This is a computational design series against the glucosamine/galactosamine-6-phosphate isomerase domain-containing protein from *Thiopseudomonas alkaliphila*.

Target: MSQVNWQIFTERDACSKALAQALAKQLQAPGLVFLPGGSTPKLMLTQLAQQPTVDWSQVVVSATDERWVAADAESSNFALLSQALPAAQHLDPRQQQSTPEQAVVCWQRAISQQLPSRATVLGMGEDGHFASLFPGMPNLDLVLNSQLPVAGVVATAPSEPKVRLSLNLTAYYQTNWLAVLIFGESKKAILEQALAGNQQLPISHFIQQSPLPITIYWAP

Starting nanobody, numbered sequentially along the chain shown: EVQLVESGGGLVQPGGSLRLSCAASGRDSSVELMAWFRQAPGQEREFVAGISVENGGTLYADSVRGRFTNSRDNSKNTLYLQMNSLRAEDTAVYYCAALERFAISGDKISGGGDYWGQGTLVTVSS

A model of the two together, with the target as the first chain:
């Protein structure tokens, strides 16, 4: 059983600040960091940008996953992260490619020379997905197989924008430090189902196979 | 550079078995996956089975899981595909491939910067 350490807070601001401070410690050397998009990490990213000990010129930020939309679109994770951490270098998963399949191959190549990352931070959906590895997607058993080498993944999400760029489970494990950020009782309950062994949830496979401890940051 | 030569194809009855071999020569340290693909007449080439070069981990398409076994003999630099419980729908030309990078997109697995053999025909027919 992989080691899971909960960091539980009564307020989202405190949770976000604690994760930002922990990340700042991981970013004391040059390297790559994987960060999630969406609304959940916004407070954390604000706190992270304010950490005075991080030399952002030596940090490369990649989203954990991305929507196949224009890089400056509202739904782009690259856009969100670039705006939140403007002093860092940012790696765009699209890689200026014309198809999502070409993009994830090029993205995988670009990050491979920088693995292991300094840290990987993941979110989790209400269906237990992480990154863009959704329940019921084709070849889910392959993308969640930790014995597979690092690979690019093109997924179809249940909601718009449908086309998603992701990496496989192996890529997220090649890191020095691994954290999950979730808010709310419903997501806590989903993660508890995963810990109890519900194999229908993609996050359950991530927890079960993890080669290193997972720190979960949670607040209601 | 890698050169791949398949052998072991042939005619077999449904329920039968065949063992395919792929002799690899040459070297490219960027190869990450050794794999078998197959192509039936009028169909696109599809992934069958693979072995990770780094750690020996195996993976299989759903259509062959439990029936086919992929293995590698590093001393002979040879990849094997043991095919059991063969069905008519397994009829195809089988290709050995060495892939540098690959993407998983829906039902498909595709490679970039890859080497391919010329194929060996497997026919499953009564």
């Amino acid at each position: 059983m992989s080691q899971v350490n909960w960091q539980i807070f009564t307020e989202r601001d405190a949770c976000s600040k604690a994760l930002a401070q922990a990340l700042a410690k991981q970013l004391q050397a040059p390297g790559l960091v994987f960060l999630p998009g969406g609304s959940t990490p916004k407070l954390m990213l604000t706190q992270l940008a304010q950490q005075p000990t991080v030399d952002w010129s030596q940090v490369v930020v990649s989203a954990t996953d991305e929507r196949w939309v224009a890089a400056d679109a509202e739904s782009s994770n690259f856009a969100l992260l670039s705006q939140a951490l403007p002093a860092a270098q940012h790696l765009d998963p699209r890689q200026q490619q014309s198809t999502p399949e070409q993009a994830v191959v090029c993205w995988q190549r670009a990050i491979s020379q920088q693995l292991p990352s300094r840290a990987t931070v993941l979110g989790m959906g209400e269906d237990g997905h992480f990154a863009s590895l959704f329940p019921g997607m084709p070849n889910l058993d392959l993308v969640l197989n930790s014995q597979l080498p690092v690979a690019g993944v093109v997924a179809t999400a249940p909601s718009e924008p449908k086309v998603r760029l992701s990496l496989n489970l192996t890529a997220y494990y090649q890191t020095n430090w691994l954290a999950v950020l979730i808010f709310g009782e419903s997501k806590k309950a989903i993660l508890e189902q995963a810990l109890a062994g519900n194999q229908q949830l993609p996050i359950s496979h991530f927890i079960q196979q993890s080669p290193l401890p997972i720190t979960i940051y949670w607040a209601p | 550079e890698v050169q791949l030569v398949e052998s072991g194809g042939g005619l077999v009855q449904p329920g039968g078995s065949l063992r395919l071999s792929c002799a690899a020569s040459g070297r490219d340290s960027s190869v990450e996956l050794m794999a078998w693909f197959r192509q039936a007449p009028g169909q696109e080439r599809e992934f069958v089975a693979g072995i990770s070069v780094e750690n020996g981990g195996t993976l299989y398409a759903d259509s062959v899981r439990g029936r086919f076994t992929n293995s590698r003999d590093n001393s002979k630099n040879t990849l094997y595909l043991q095919m059991n419980s063969l069905r008519a729908e397994d009829t195809a030309v089988y290709y050995c491939a060495a892939l540098e990078r690959f993407a998983i997109s829906g039902d498909k697995i595709s490679g970039g910067g890859d080497y391919w053999g010329q194929g060996t025909l497997v026919t499953v027919s009564s």

Every structure here is a computed model, and every effect comes from comparing interface scores given by a structure predictor, so nothing below was measured in a laboratory.

## Step 1: Thr58Val

Carrying Thr58Val, the binder was predicted to be essentially unchanged in binding in relation to the running best, which at this point was the starting design. The substitution was not kept. Residue 58 sits in CDR2, at the rim of the interface, where both threonine and valine came only loosely near the target's Asn145. Exchanging a hydroxyl for a methyl group probably mattered little with so little target around it. Elsewhere, the binder's Ile104 lost its contact with the target's Asn139.

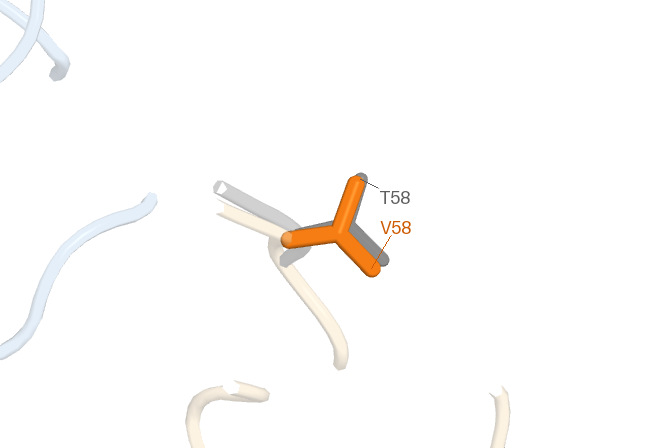
Close-up of Thr58Val, with the old side chain in gray and the new one in orange; no target residue, which would be blue, is close enough to be drawn. Here and below, any dashes link polar atoms that lie close in one sampled model; a bond that most other predictions lack is treated as absent in the text.

## Step 2: Ile104Phe/Asp107Gly

Seemingly, the Ile104Phe/Asp107Gly variant's predicted affinity for the target was about the same as that of the running best, so the starting design stayed in place. Both residues are in CDR3. Ile104 lay against the target's Asn139 and Val143, and its backbone hydrogen-bonded with Gly152 and Val154. Phe104 kept all of this and added contacts with Leu142 and Ala151. Gly107 made a backbone hydrogen bond to Asn139, while the neighboring Gly106 lost its own. The extra aromatic surface brought no predicted gain, though the paired change at 107 could have masked one.

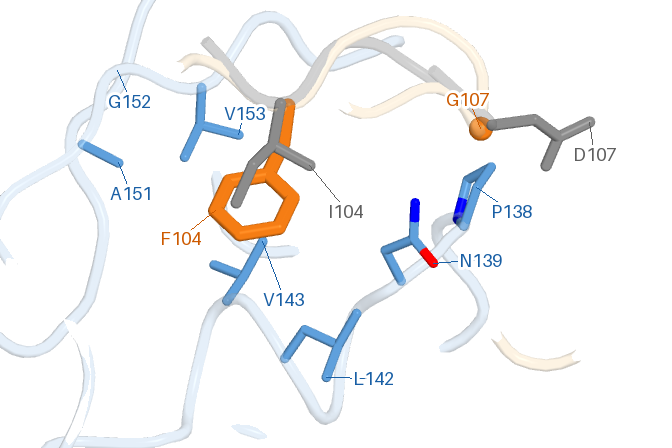
Close-up of Ile104Phe/Asp107Gly, with the target's Pro138, Asn139, Leu142, Val143, Ala151, Gly152 and Val153.

## Step 3: Ser52Thr/Ile104Pro

Predicted binding change for Ser52Thr/Ile104Pro: a decrease. The pair was dropped. In CDR2, Thr52 settled against the target's Pro149, which Ser52 had only approached. In CDR3, Pro104 kept Val143 but lost Asn139 and the backbone hydrogen bond with Gly152. Phe102 also lost its backbone hydrogen bond with Gly152, although Gly106 gained one with Val154. Proline has no backbone N–H to offer, which may have contributed to the poorer result, but the two substitutions were not tested apart.

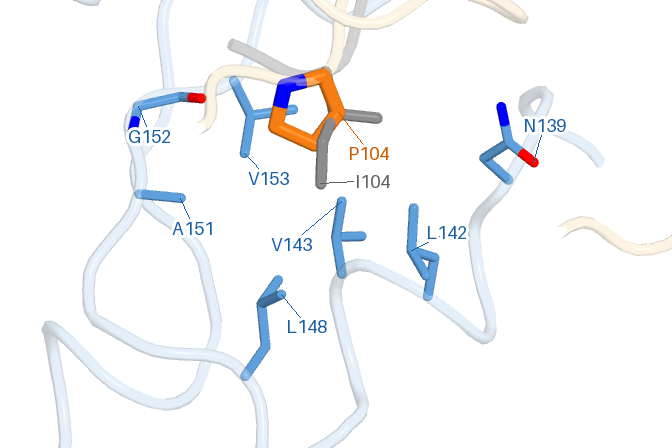
Close-up of Ile104Pro, with the target's Asn139, Leu142, Val143, Leu148, Ala151, Gly152 and Val153.

## Step 4: Asn55Gly/Ala103Thr

Carrying Asn55Gly/Ala103Thr, the binder was predicted to be greatly improved in binding in relation to the running best, and it became the new one. In CDR2, Asn55 had hydrogen-bonded to the backbone of the target's Gln147. Gly55 gave that up, but nearby Ser52 took on a hydrogen bond to the same residue's backbone. In CDR3, Ala103 had been only loosely placed, whereas Thr103 made firm contact with Val104, Val105 and Gly152. Threonine's larger side chain plausibly filled space that alanine left open, though this step alone cannot divide the credit.

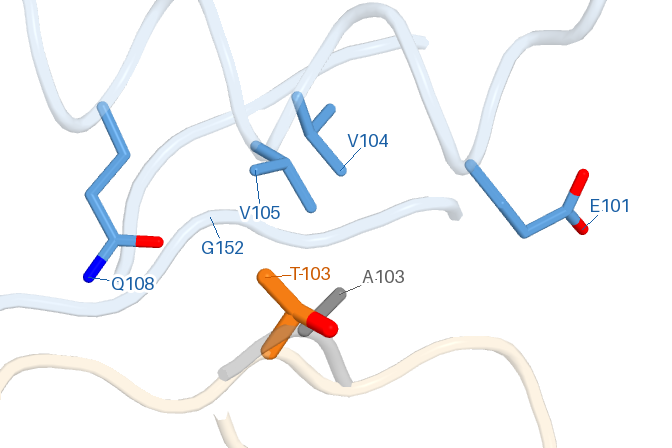
Close-up of Ala103Thr, with the target's Glu101, Val104, Val105, Gln108 and Gly152.

## Step 5: Ile104Trp/Lys108Leu

Seemingly, the Ile104Trp/Lys108Leu variant's predicted affinity for the target was far lower than that of the running best, and neither substitution was carried on. Trp104 kept the backbone hydrogen bonds with Gly152 and Val154 and touched Leu142, Val143 and Val153, but it lost Asn139. Leu108, also in CDR3, had no lasting target contact, and Lys108 had been only near Asn139. Other contacts went too: Leu33 with Pro149, Arg101 with Val105, and the Phe102 backbone hydrogen bond to Gln108. Tryptophan's bulk may have forced the loop to adjust.

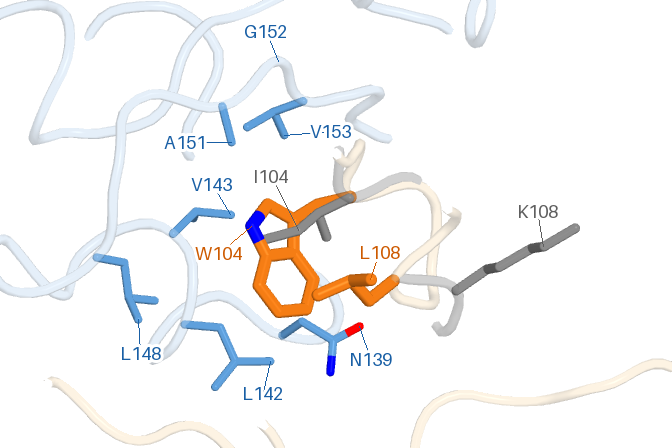
Close-up of Ile104Trp/Lys108Leu, with the target's Asn139, Leu142, Val143, Leu148, Ala151, Gly152 and Val153.

## Step 6: Glu54Asp/Asp107Gly

Predicted binding change for Glu54Asp/Asp107Gly: a decrease. The running best from step 4 stood. Glu54, in CDR2, had been loosely near the target's Gln147, and the shorter Asp54 no longer reached it. Gly107 kept the backbone hydrogen bond to Asn139 that Asp107 had made. Three contacts away from the substituted residues disappeared: Ser52's hydrogen bond to the Gln147 backbone, Arg101 against Val105, and the Phe102 backbone hydrogen bond to Gln108. Ile109 gained Leu142. These losses fit the weaker prediction, but they do not show which substitution was responsible.

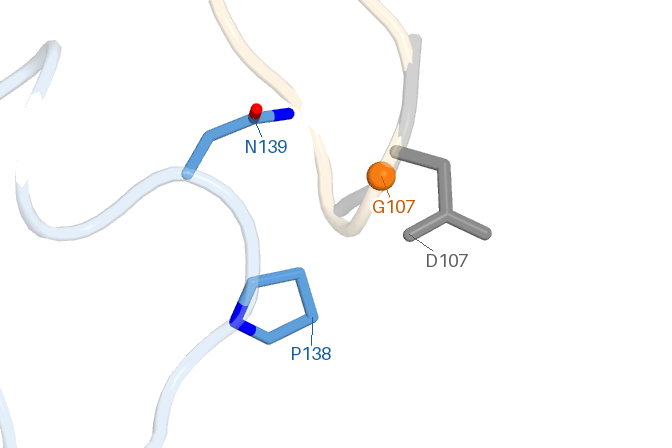
Close-up of Asp107Gly, with the target's Pro138 and Asn139.

## Step 7: Thr58Met/Asp107Glu

Carrying Thr58Met/Asp107Glu, the binder was predicted to be essentially unchanged in binding in relation to the running best, and the pair was set aside. Met58 stayed as loosely placed near the target's Asn145 and Leu148 as Thr58 had been. Glu107 preserved the backbone hydrogen bond to Asn139 and added contact with Pro138. That extra contact brought no predicted benefit, perhaps because a charged side chain gains little from proline's nonpolar surface.

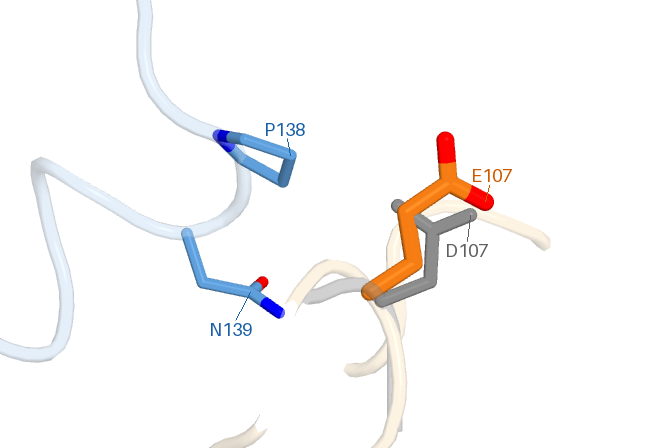
Close-up of Asp107Glu, with the target's Pro138 and Asn139.

## Step 8: Thr103Val

Seemingly, the Thr103Val variant's predicted affinity for the target was lower than that of the running best, so Thr103 remained. This substitution tested position 103 by itself. Val103 held on to the target's Val104 but lost firm contact with Val105 and Gly152. The backbone of neighboring Phe102 exchanged its hydrogen bond to Gln108 for one with Gly152. Valine is close to threonine in size but lacks the hydroxyl, which suggests that some polarity is useful here.

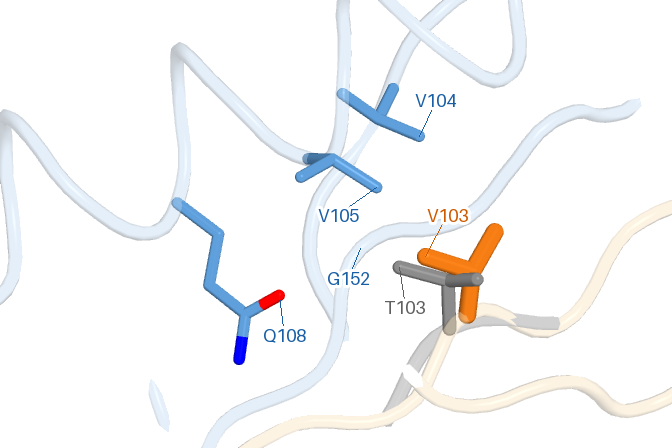
Close-up of Thr103Val, with the target's Val104, Val105, Gln108 and Gly152.

## Step 9: Glu32Gln/Ile104Val

Predicted binding change for Glu32Gln/Ile104Val: an increase. Both substitutions were carried forward. In CDR1, Gln32 kept Glu32's contact with the target's Pro149 while shedding its negative charge. In CDR3, Val104 kept every contact of Ile104: Asn139, Val143, and the backbone hydrogen bonds with Gly152 and Val154. Ser52 gained Leu148, and both Phe102 and Ile109 gained Leu142. The slightly smaller Val104 may have let the loop settle more closely, but the pair was not separated.

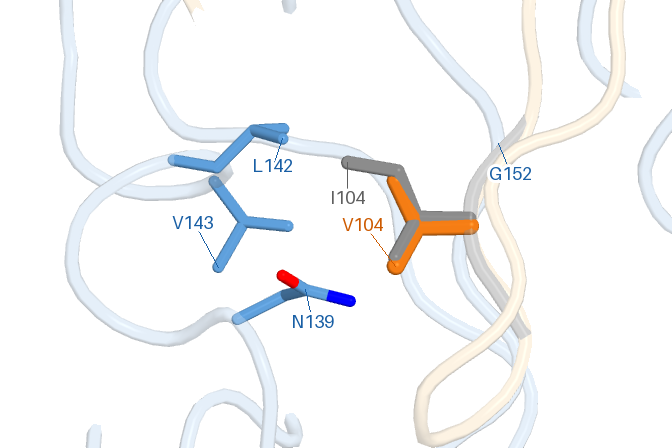
Close-up of Ile104Val, with the target's Asn139, Leu142, Val143 and Gly152.

## Step 10: Gly106Leu

Carrying Gly106Leu, the binder was predicted to be severely impaired in binding in relation to the running best, and Gly106 was retained. Leu106 still made the CDR3 backbone hydrogen bonds to the target's Asn139 and Val154. Its neighbors fared less well: Arg101 lost Val105, Phe102 lost Leu142, and Asp107 lost its backbone hydrogen bond to Asn139. A likely reason is that leucine put bulk where glycine had no side chain.

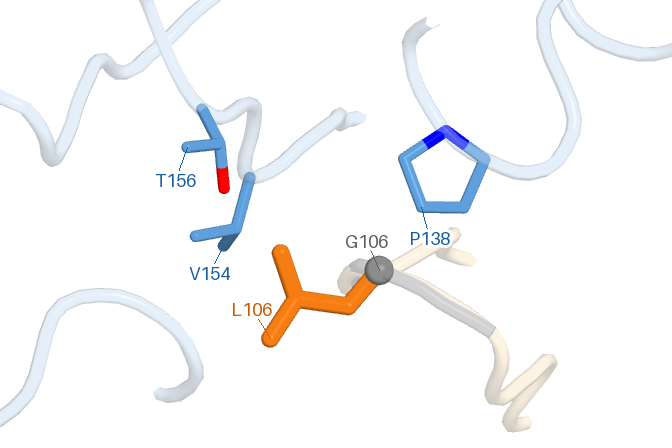
Close-up of Gly106Leu, with the target's Pro138, Val154 and Thr156.

## Step 11: Leu33Ile/Ser52Gln

Seemingly, the Leu33Ile/Ser52Gln variant's predicted affinity for the target was far lower than that of the running best, and the pair was dropped. In CDR1, Ile33 made firmer contact with the target's Pro149 than Leu33 had. In CDR2, Gln52 also reached Pro149, but it lost Ser52's hydrogen bond to the Gln147 backbone and its contact with Leu148. The longer glutamine perhaps overshot the place that serine had filled, although Leu33Ile may have contributed.

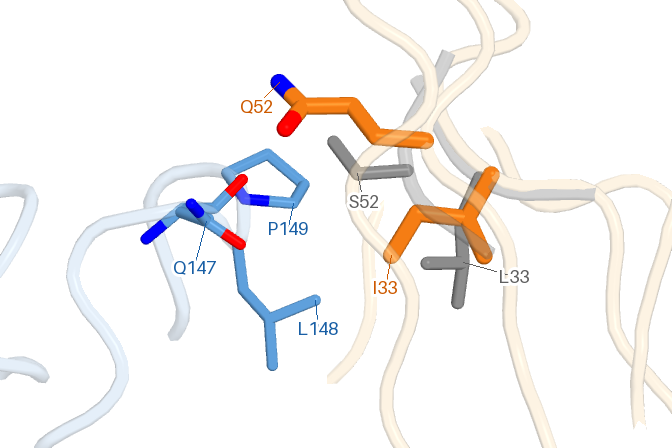
Close-up of Leu33Ile/Ser52Gln, with the target's Gln147, Leu148 and Pro149.

## Step 12: Arg101Tyr

Predicted binding change for Arg101Tyr: an increase. This single substitution in CDR3 gave a new running best. Arg101 had touched the target's Val105 while sitting close to Arg109, another positive charge. Tyr101 kept Val105 and added contacts with Gln108 and Arg109. Replacing a repelling charge with a neutral aromatic ring is the probable source of the gain.

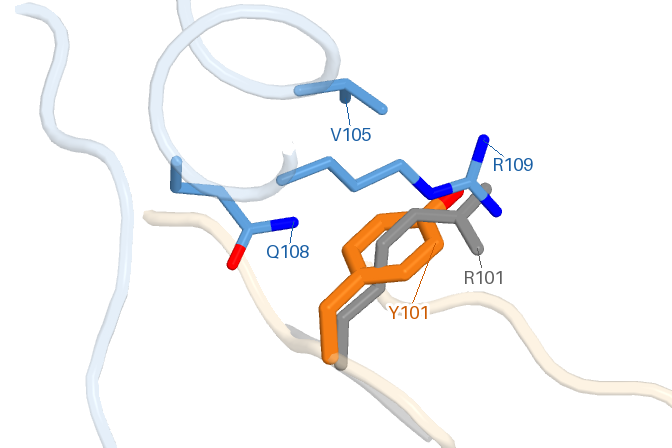
Close-up of Arg101Tyr, with the target's Val105, Gln108 and Arg109.

## Step 13: Gly55Asn/Asp107Gln

Carrying Gly55Asn/Asp107Gln, the binder was predicted to be essentially unchanged in binding in relation to the running best, which therefore stayed as it was. Asn55, the starting residue restored, touched the target's Gln147 more firmly than Gly55, but Ser52 lost Leu148. Gln107 added Pro138 and kept the backbone hydrogen bond to Asn139. These small gains and losses may simply have offset one another.

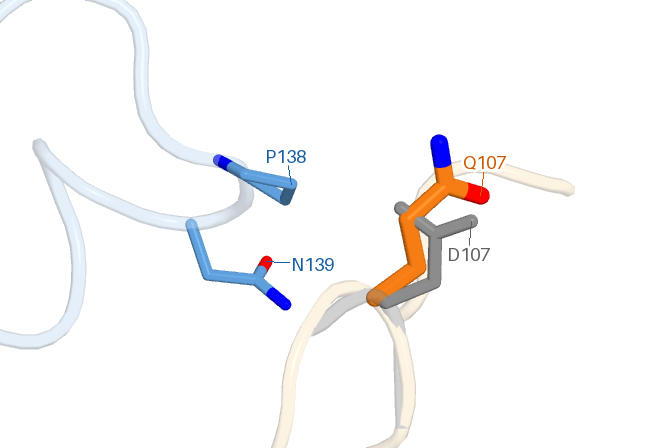
Close-up of Asp107Gln, with the target's Pro138 and Asn139.

## Step 14: Phe102Asn

Seemingly, the Phe102Asn variant's predicted affinity for the target was far lower than that of the running best, and Phe102 was kept. In CDR3, Phe102 had lain against the target's Leu142, Leu148, Pro149 and Ala151. Asn102 lost Leu142 and Leu148 and stayed only loosely near Pro149, Val150, Ala151 and Gly152. A small polar side chain is probably a poor substitute for a large aromatic one on this nonpolar surface.

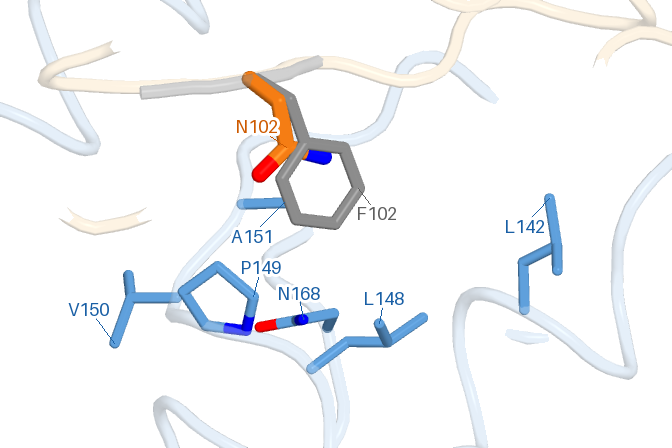
Close-up of Phe102Asn, with the target's Leu142, Leu148, Pro149, Val150, Ala151 and Asn168.

## Step 15: Tyr101Asp/Ser105Val

Predicted binding change for Tyr101Asp/Ser105Val: a decrease. Neither substitution was adopted. Asp101 formed a salt bridge with the target's Arg109 but gave up Tyr101's contacts with Val105 and Gln108, and the binder's Glu100 lost its own salt bridge with Arg109. Val105 of the binder still touched the target's Glu101 and Val154, without Ser105's hydrogen bond to Glu101. The new salt bridge may thus have largely replaced an existing one.

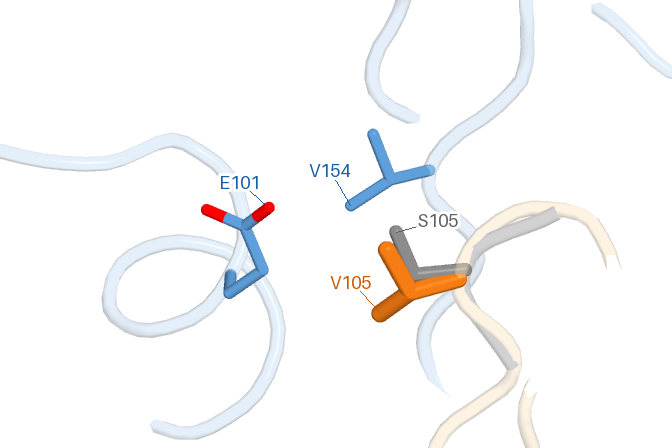
Close-up of Ser105Val, with the target's Glu101 and Val154.

## Step 16: Ser52Trp/Gly57Lys

Carrying Ser52Trp/Gly57Lys, the binder was predicted to be severely impaired in binding in relation to the running best, and the pair was rejected. Both residues lie in CDR2. Trp52 reached the target's Pro149 but lost Ser52's hydrogen bond to the Gln147 backbone and its contact with Leu148; Lys57 touched Gln147. Leu33 lost Pro149, Phe102 lost Leu148, and Arg65 lost its salt bridge with Asp141. Too much bulk in CDR2 could explain such widespread losses.

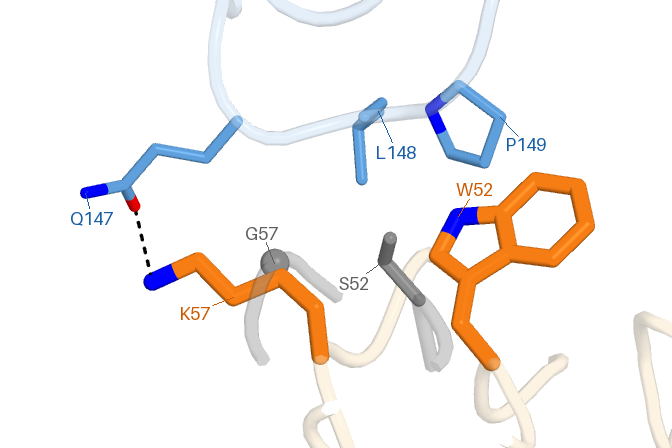
Close-up of Ser52Trp/Gly57Lys, with the target's Gln147, Leu148 and Pro149.

## The final design

The overall best was the step 12 design, carrying Glu32Gln/Asn55Gly/Arg101Tyr/Ala103Thr/Ile104Val. Its predicted binding was far stronger than that of the starting nanobody.

Final nanobody: EVQLVESGGGLVQPGGSLRLSCAASGRDSSVQLMAWFRQAPGQEREFVAGISVEGGGTLYADSVRGRFTNSRDNSKNTLYLQMNSLRAEDTAVYYCAALEYFTVSGDKISGGGDYWGQGTLVTVSS

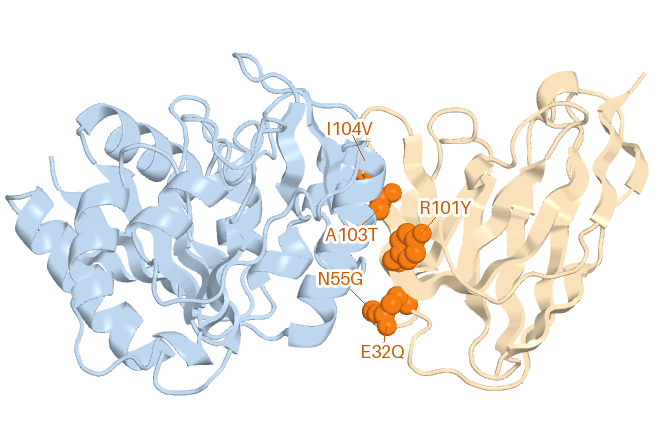
The whole final complex, with the target in pale blue, the binder in pale orange, and the side chains that differ from the start as orange spheres.

## What this target wants from a binder

The predictions favor a binder that relies on CDR3. Position 102 needs a large aromatic side chain for the nonpolar patch around the target's Leu142, Leu148, Pro149 and Ala151. Position 101 favors tyrosine beside Arg109, rather than another positive charge. Threonine suits 103 better than valine, and glycine at 106 should not give way to leucine.

Other lessons are less certain because substitutions came together. At 104, valine appeared in an improved pair and phenylalanine in a neutral one, while proline and tryptophan appeared in weakened pairs. Serine looks best at 52, since threonine, glutamine and tryptophan all came in weaker pairs. Serine at 105 and neutral glutamine at 32 also look favorable.

Positions 58 and 107 seem more forgiving: residue 107 usually kept its backbone hydrogen bond to Asn139 whatever its side chain. Overall, the predictions advise against adding bulk at 52 or 106, or giving up established contacts for a single new one.